# Fitting a minibinder to a putative pre-16S rRNA nuclease

How can a binder cover greasy side chains without stranding the charged and polar groups beside them? That is the problem posed by this largely helical site on a bacterial putative pre-16S rRNA nuclease.

Target sequence: MRIMCIDLGTKTIGMAVSDSMGLTAQPVSTIRRKAIEADIAELIGIAREREVERIVVGLPVNMDGTEGPAALATRRFVERLKGHTELPIEFWDERMSTAAVTRVLIDADVSREKRKASVDKLAASYILQGYLDNRRRQKHNGSAQGADGSNNGHGCP

Starting minibinder, 91 residues: MTEEERVKLRLVEAIDRLNASDDPYDKELAAVLKVVLLLLQANEISREEAVRIVRSLLARPAKSKGPKVAKAKHQLKQMVDAEDEAERRRQ

All structures and outcomes here are computed, and none has been checked by experiment. Each trial edits binder residues in the template, the best design so far, and is compared with it.

## Trial 1: Asp16Pro + Glu44Tyr

Asp16 forms a salt bridge with target Arg136, while Glu44 pairs with target Lys121 and hydrogen-bonds to Ser118. What happens when proline and tyrosine replace them?

Prediction: A large loss, with no reliable placement of the binder. Removing both charge pairs may be responsible, and proline could also distort the binder's first helix.

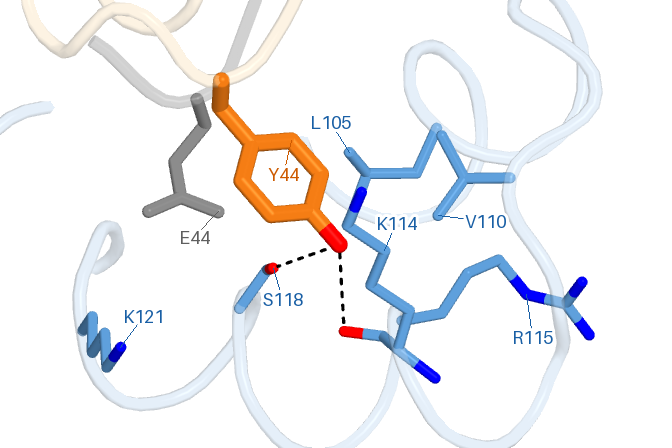
Glu44Tyr, with the old side chain gray, the new one orange, and target residues including Ser118 and Lys121 blue. Only one of the repeated predictions is pictured each time, with dashes for its possible hydrogen bonds; the text goes by what most predictions agree on, which may be fewer bonds.

## Trial 2: Ala31Val + Lys34Val + Val35Leu

Ala31 has no steady partner, Lys34 pairs with target Glu94 and lies against Tyr126 and Gln129, and Val35 touches target Val101. How does a greasier second helix fare?

Prediction: It is expected to bind far more weakly, and its position is uncertain. Added hydrocarbon probably cannot replace lysine's salt bridge, though any of the edits could contribute.

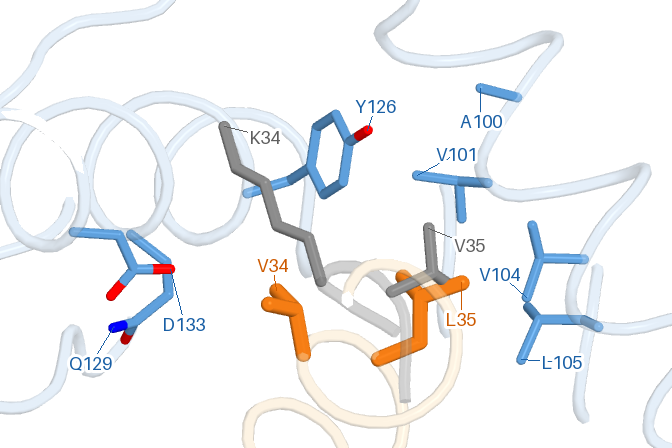
Lys34Val + Val35Leu with target Val101, Tyr126 and Gln129.

## Trial 3: Leu37Val + Ala42Phe + Ile45Phe

Leu37 rests against target Thr24 and Gln129, Ala42 meets target Pro27, and Ile45 makes no lasting contact. What do a shorter branch and two rings do?

Prediction: They greatly destabilize the modelled complex, leaving no dependable arrangement. Phenylalanine may overfill the space that held alanine's methyl group.

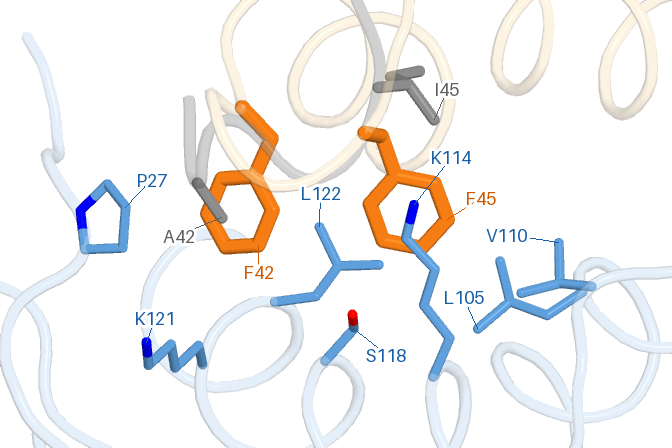
Ala42Phe + Ile45Phe with target Pro27, Lys121 and Leu122.

## Trial 4: Leu9Val + Asp16Gln + Lys34Trp

Leu9 grazes target Leu23, while Asp16 and Lys34 pair with target Arg136 and Glu94, respectively. Can neutral side chains stand in?

Prediction: Computed affinity is much lower, and no clear binding mode emerges. Neither glutamine nor tryptophan forms a salt bridge, which plausibly explains the drop.

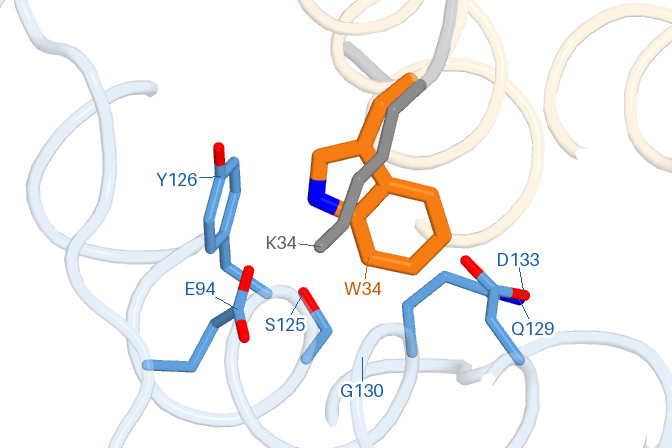
Lys34Trp laid onto the template's pose, with target Glu94, Tyr126 and Gln129.

## Trial 5: Val12Gln + Val32Trp

Val12 brushes target Leu23, Thr24 and Arg136, and Val32 sits against target Val104. What follows when both grow?

Prediction: The pair is predicted to be very damaging, with the docking unresolved. Tryptophan may be too bulky to lie against the target helix.

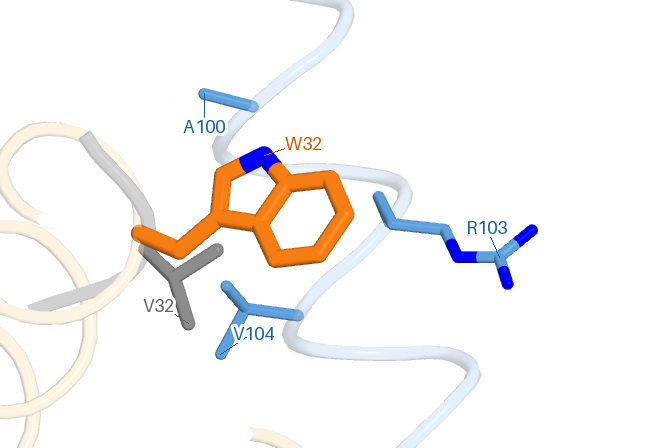
Val32Trp with target Ala100, Arg103 and Val104.

## Trial 6: Lys34Asp + Val35Tyr + Val36Lys

Lys34 pairs with target Glu94, Val35 contacts target Val101, and Val36 skims target Val104. How does the site take rearranged charges and a new ring?

Prediction: Modelled binding is far weaker, without a trustworthy geometry. Aspartate could repel target Glu94, and the new lysine brings charge toward a nonpolar patch.

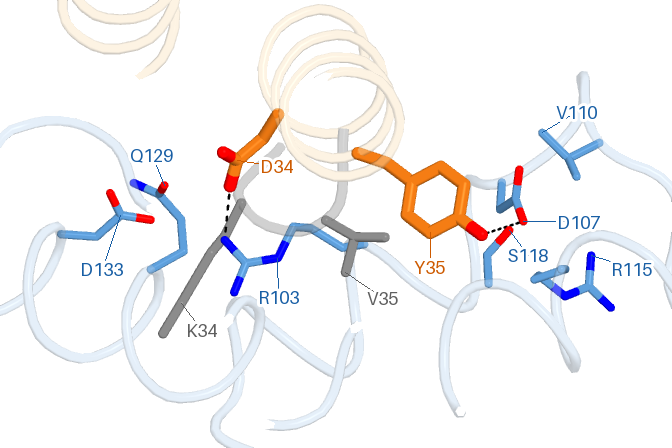
Lys34Asp + Val35Tyr with target Arg103, Asp107, Gln129 and Asp133.

## Trial 7: Leu38Phe + Glu44Trp + Arg52Val

Leu38 lies against target Ser125, Tyr126 and Gln129, Glu44 engages target Ser118 and Lys121, and Arg52 hydrogen-bonds to the target backbone at Asp107. Do hydrophobic replacements suit them?

Prediction: A large loss leaves the binder without a convincing position. Forfeited polar bonds and crowding at position 38 are both plausible causes.

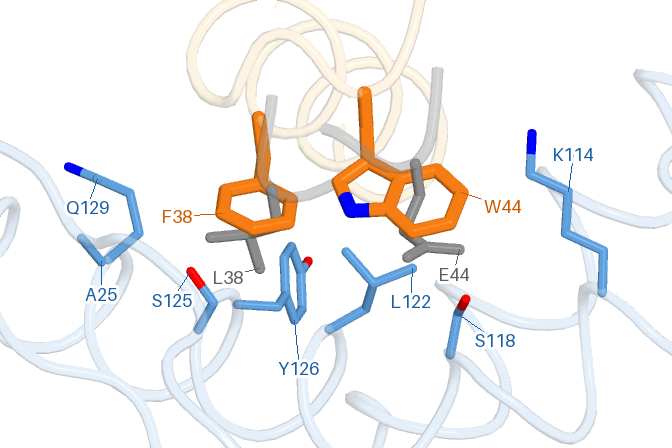
Leu38Phe + Glu44Trp with target Ser118, Leu122 and Tyr126.

## Trial 8: Val12Asn + Leu37Thr + Arg52Val

Val12 lightly touches target Leu23, Thr24 and Arg136, Leu37 covers target Thr24 and Gln129, and Arg52 reaches the backbone of target Asp107. What comes of asparagine, threonine and valine here?

Prediction: Expected affinity falls sharply, and the new contacts cannot be trusted. The shorter side chains at 37 and 52 may miss their partners.

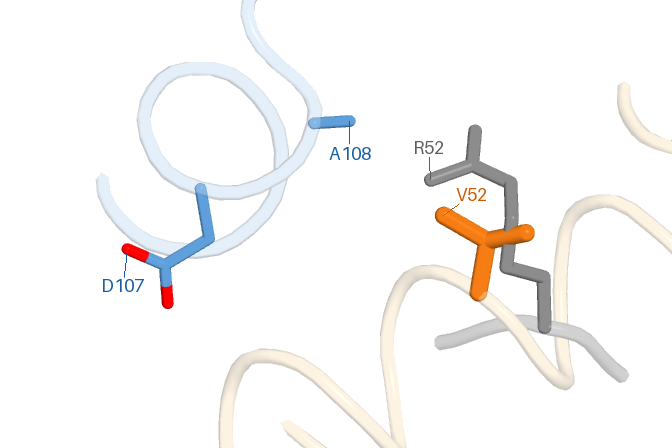
Arg52Val with target Asp107 and Ala108.

## Trial 9: Asp16Val + Leu38Trp + Leu39Met

Asp16 pairs with target Arg136, Leu38 meets target Ser125, Tyr126 and Gln129, and Leu39 touches target Leu105 and Leu122. What results from less charge and more bulk?

Prediction: The complex is predicted to be strongly destabilized, with no settled orientation. Tryptophan's size and the missing salt bridge are suspects; methionine's effect cannot be separated.

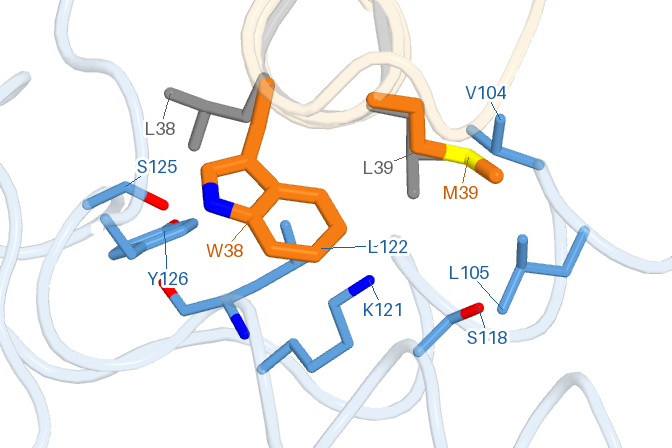
Leu38Trp + Leu39Met laid onto the template's pose, with target Leu105, Leu122 and Tyr126.

## Trial 10: Leu38Val + Leu57Phe

Leu38 contacts target Ser125, Tyr126 and Gln129, while Leu57 has no regular target partner. What if the first shrinks and the second becomes aromatic?

Prediction: This design is predicted to bind more tightly and becomes the template. Val38 meets target Leu122, Ser125 and Gln129, while binder Val32 gains target Ala100 and binder Ile53 gains target Asp107. Valine may let the helices settle closer, although Phe57, still without steady target contact, could act indirectly.

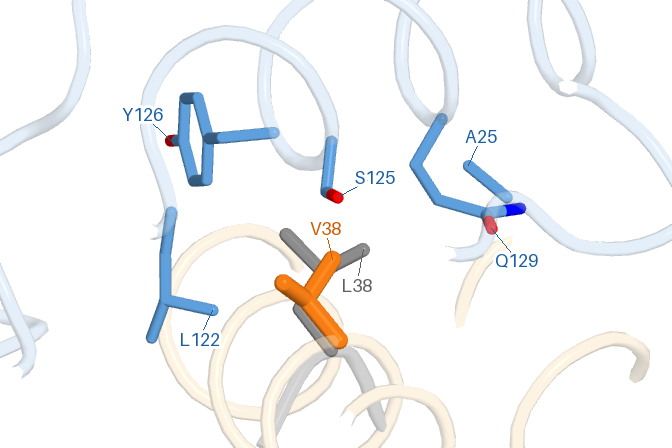
Leu38Val with target Leu122, Ser125, Tyr126 and Gln129.

## Trial 11: Leu37Gly + Val38Arg + Gln41His

Leu37 touches target Thr24 and Gln129, Val38 nestles against target Leu122, Ser125 and Gln129, and Gln41 hydrogen-bonds to target Thr24. Can glycine, arginine and histidine take over?

Prediction: Computed binding is much weaker, and the placement is doubtful. Glycine may loosen the helix, while arginine probably fits poorly into valine's space.

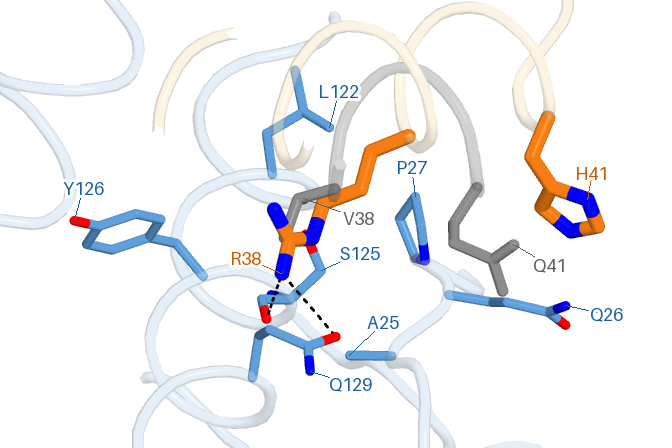
Val38Arg + Gln41His with target Ala25, Leu122 and Ser125.

## Trial 12: Val36Thr + Ile53Val + Glu83Gln

Val36 leans on target Val104, Ile53 on target Asp107 and Ala108, and Glu83 has no consistent target contact. Do these conservative edits matter?

Prediction: They bring a predicted gain, and all are carried forward. Val53 adds target Val104 to its partners, Thr36 only grazes that residue, and binder Ser56 now meets target Asp107. Gln83 gains no partner. Trimming position 53 may seat the third helix better, though that edit is not isolated.

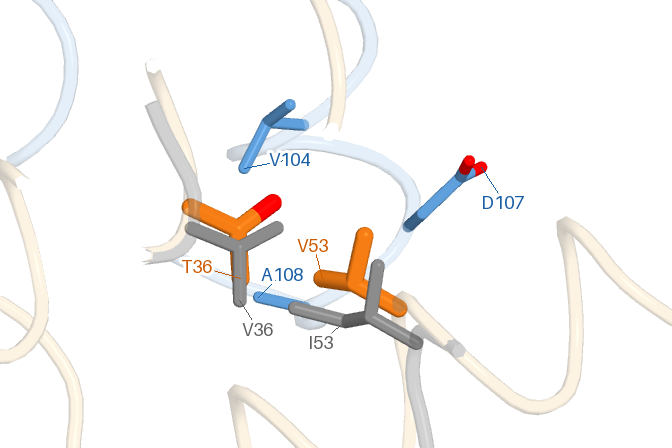
Val36Thr + Ile53Val with target Val104, Asp107 and Ala108.

## Trial 13: Val12Met + Lys34Tyr + Val53Ser

Val12 skims target Leu23, Thr24 and Arg136, Lys34 pairs with target Glu94, and Val53 covers target Val104, Asp107 and Ala108. How do methionine, tyrosine and serine compare?

Prediction: Modelled affinity is far lower, with no credible docking. Tyrosine gives up the salt bridge, and serine likely offers too little nonpolar surface.

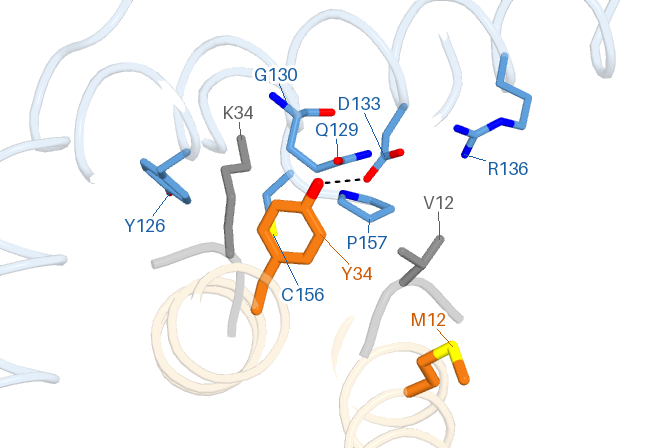
Val12Met + Lys34Tyr with target Tyr126, Gln129 and Arg136.

## Trial 14: Arg10Gly + Leu39Met + Gln41Asn

Arg10 lacks a steady target partner, Leu39 touches target Val104, Leu105 and Leu122, and Gln41 hydrogen-bonds to target Thr24 and the Ala25 backbone. What do glycine, a flexible methionine and a shorter amide bring?

Prediction: The combination is predicted to be advantageous and becomes the template. Asn41 keeps both hydrogen bonds, Met39 keeps target Leu105 and Leu122, and Gly10 has no steady contact. Binder Glu49 gains a salt bridge to target Lys114. That pair may help, as may making the same hydrogen bonds with a less flexible amide.

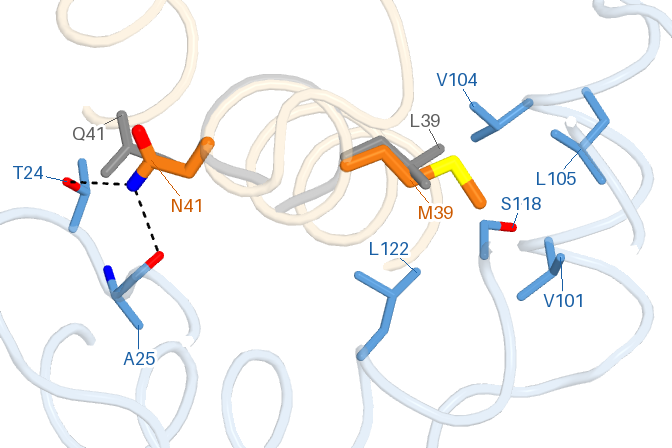
Leu39Met + Gln41Asn with target Thr24, Ala25, Leu105 and Leu122.

## Trial 15: Asn41Gln + Val53Leu

Asn41 hydrogen-bonds to target Thr24 and the Ala25 backbone, and Val53 contacts target Val104, Asp107 and Ala108. What does one more carbon in each do?

Prediction: The computed loss is large. Gln41 keeps the bond to target Thr24 but loses the backbone bond, and Leu53 loses target Val104. Binder Val35, Val38 and Glu49 part from target Met96, Tyr126 and Lys114, respectively, suggesting that the longer side chains shift the whole interface.

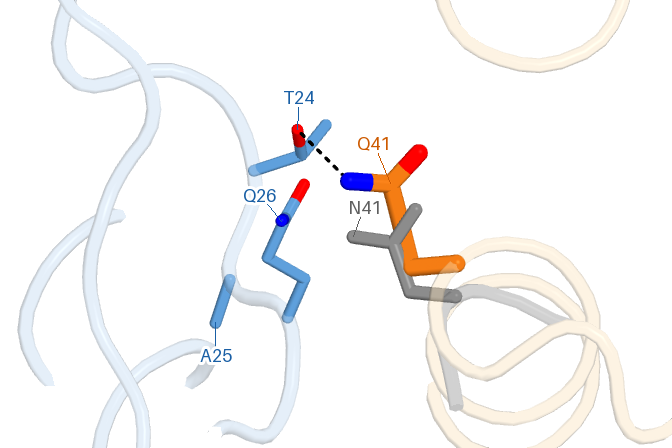
Asn41Gln with target Thr24, Ala25 and Gln26.

## Trial 16: Ala42Val + Val53Ile

Ala42 touches target Pro27, while Val53 spans target Val104, Asp107 and Ala108. How are slightly larger, branched side chains received?

Prediction: The binder is expected to bind much more weakly. Val42 retains target Pro27, but Ile53 loses target Val104, and binder Asn41 no longer bonds to target Thr24. Although binder Met39 picks up target Val104, the extra bulk may wedge the surfaces apart elsewhere.

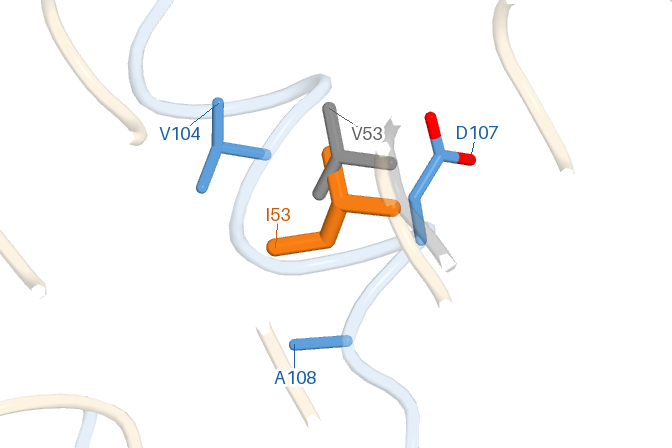
Val53Ile with target Val104, Asp107 and Ala108.

## Trial 17: Val38Gly + Val53Ile + Ser56Ala

Val38 sits among target Leu122, Ser125, Tyr126 and Gln129, Val53 meets target Val104, Asp107 and Ala108, and Ser56 also touches target Asp107. What if two shrink while one grows?

Prediction: Computed affinity drops steeply, leaving the binding mode undefined. Glycine probably empties a central contact and weakens the helix, and isoleucine may add to the cost.

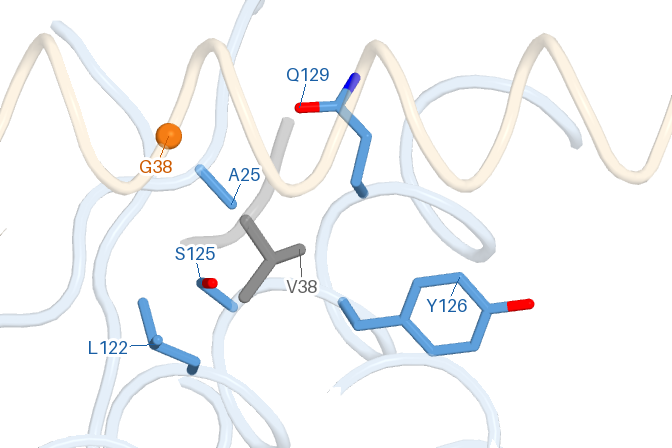
Val38Gly with target Leu122, Ser125, Tyr126 and Gln129.

## Which design comes out best?

The template from trial 14 is the overall best, with a confidently modelled interface and much higher predicted affinity than the start. It carries Arg10Gly + Val36Thr + Leu38Val + Leu39Met + Gln41Asn + Ile53Val + Leu57Phe + Glu83Gln.

Final sequence: MTEEERVKLGLVEAIDRLNASDDPYDKELAAVLKVTLVMLNANEISREEAVRVVRSFLARPAKSKGPKVAKAKHQLKQMVDAQDEAERRRQ

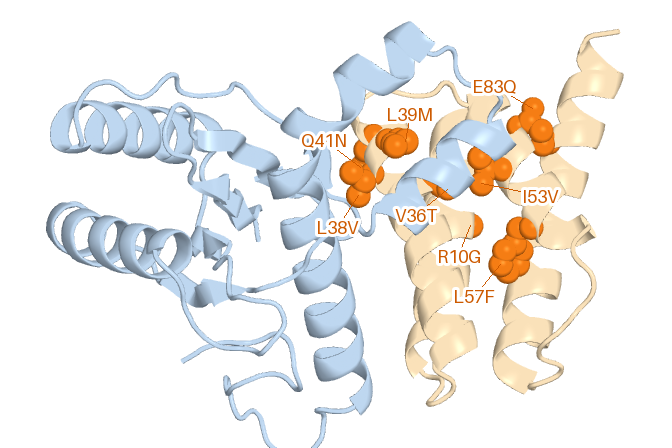
The final complex, with the target pale blue, the binder pale orange and side chains that differ from the start as orange spheres.

## What does this target want from a binder?

The predictions favor modest nonpolar side chains along the binder's second helix: Val35 against target Met96 and Val101, Leu37 against target Thr24 and Gln129, Val38 and Met39 around target Leu122, and Ala42 at target Pro27. On the third helix, they favor Val53 against target Val104 and Ala108.

Around this core, they favor a short amide at binder position 41 for target Thr24 and Ala25, and complementary charges: binder Asp16, Lys34, Glu44 and Glu49 opposite target Arg136, Glu94, Lys121 and Lys114, respectively.

Because edits always come in groups, each single-position preference is an inference. With that caution, the predictions argue against removing salt bridges, putting aromatic rings on the second helix's contact face, stripping binder position 38 to glycine, or replacing binder Val53 with something larger or polar.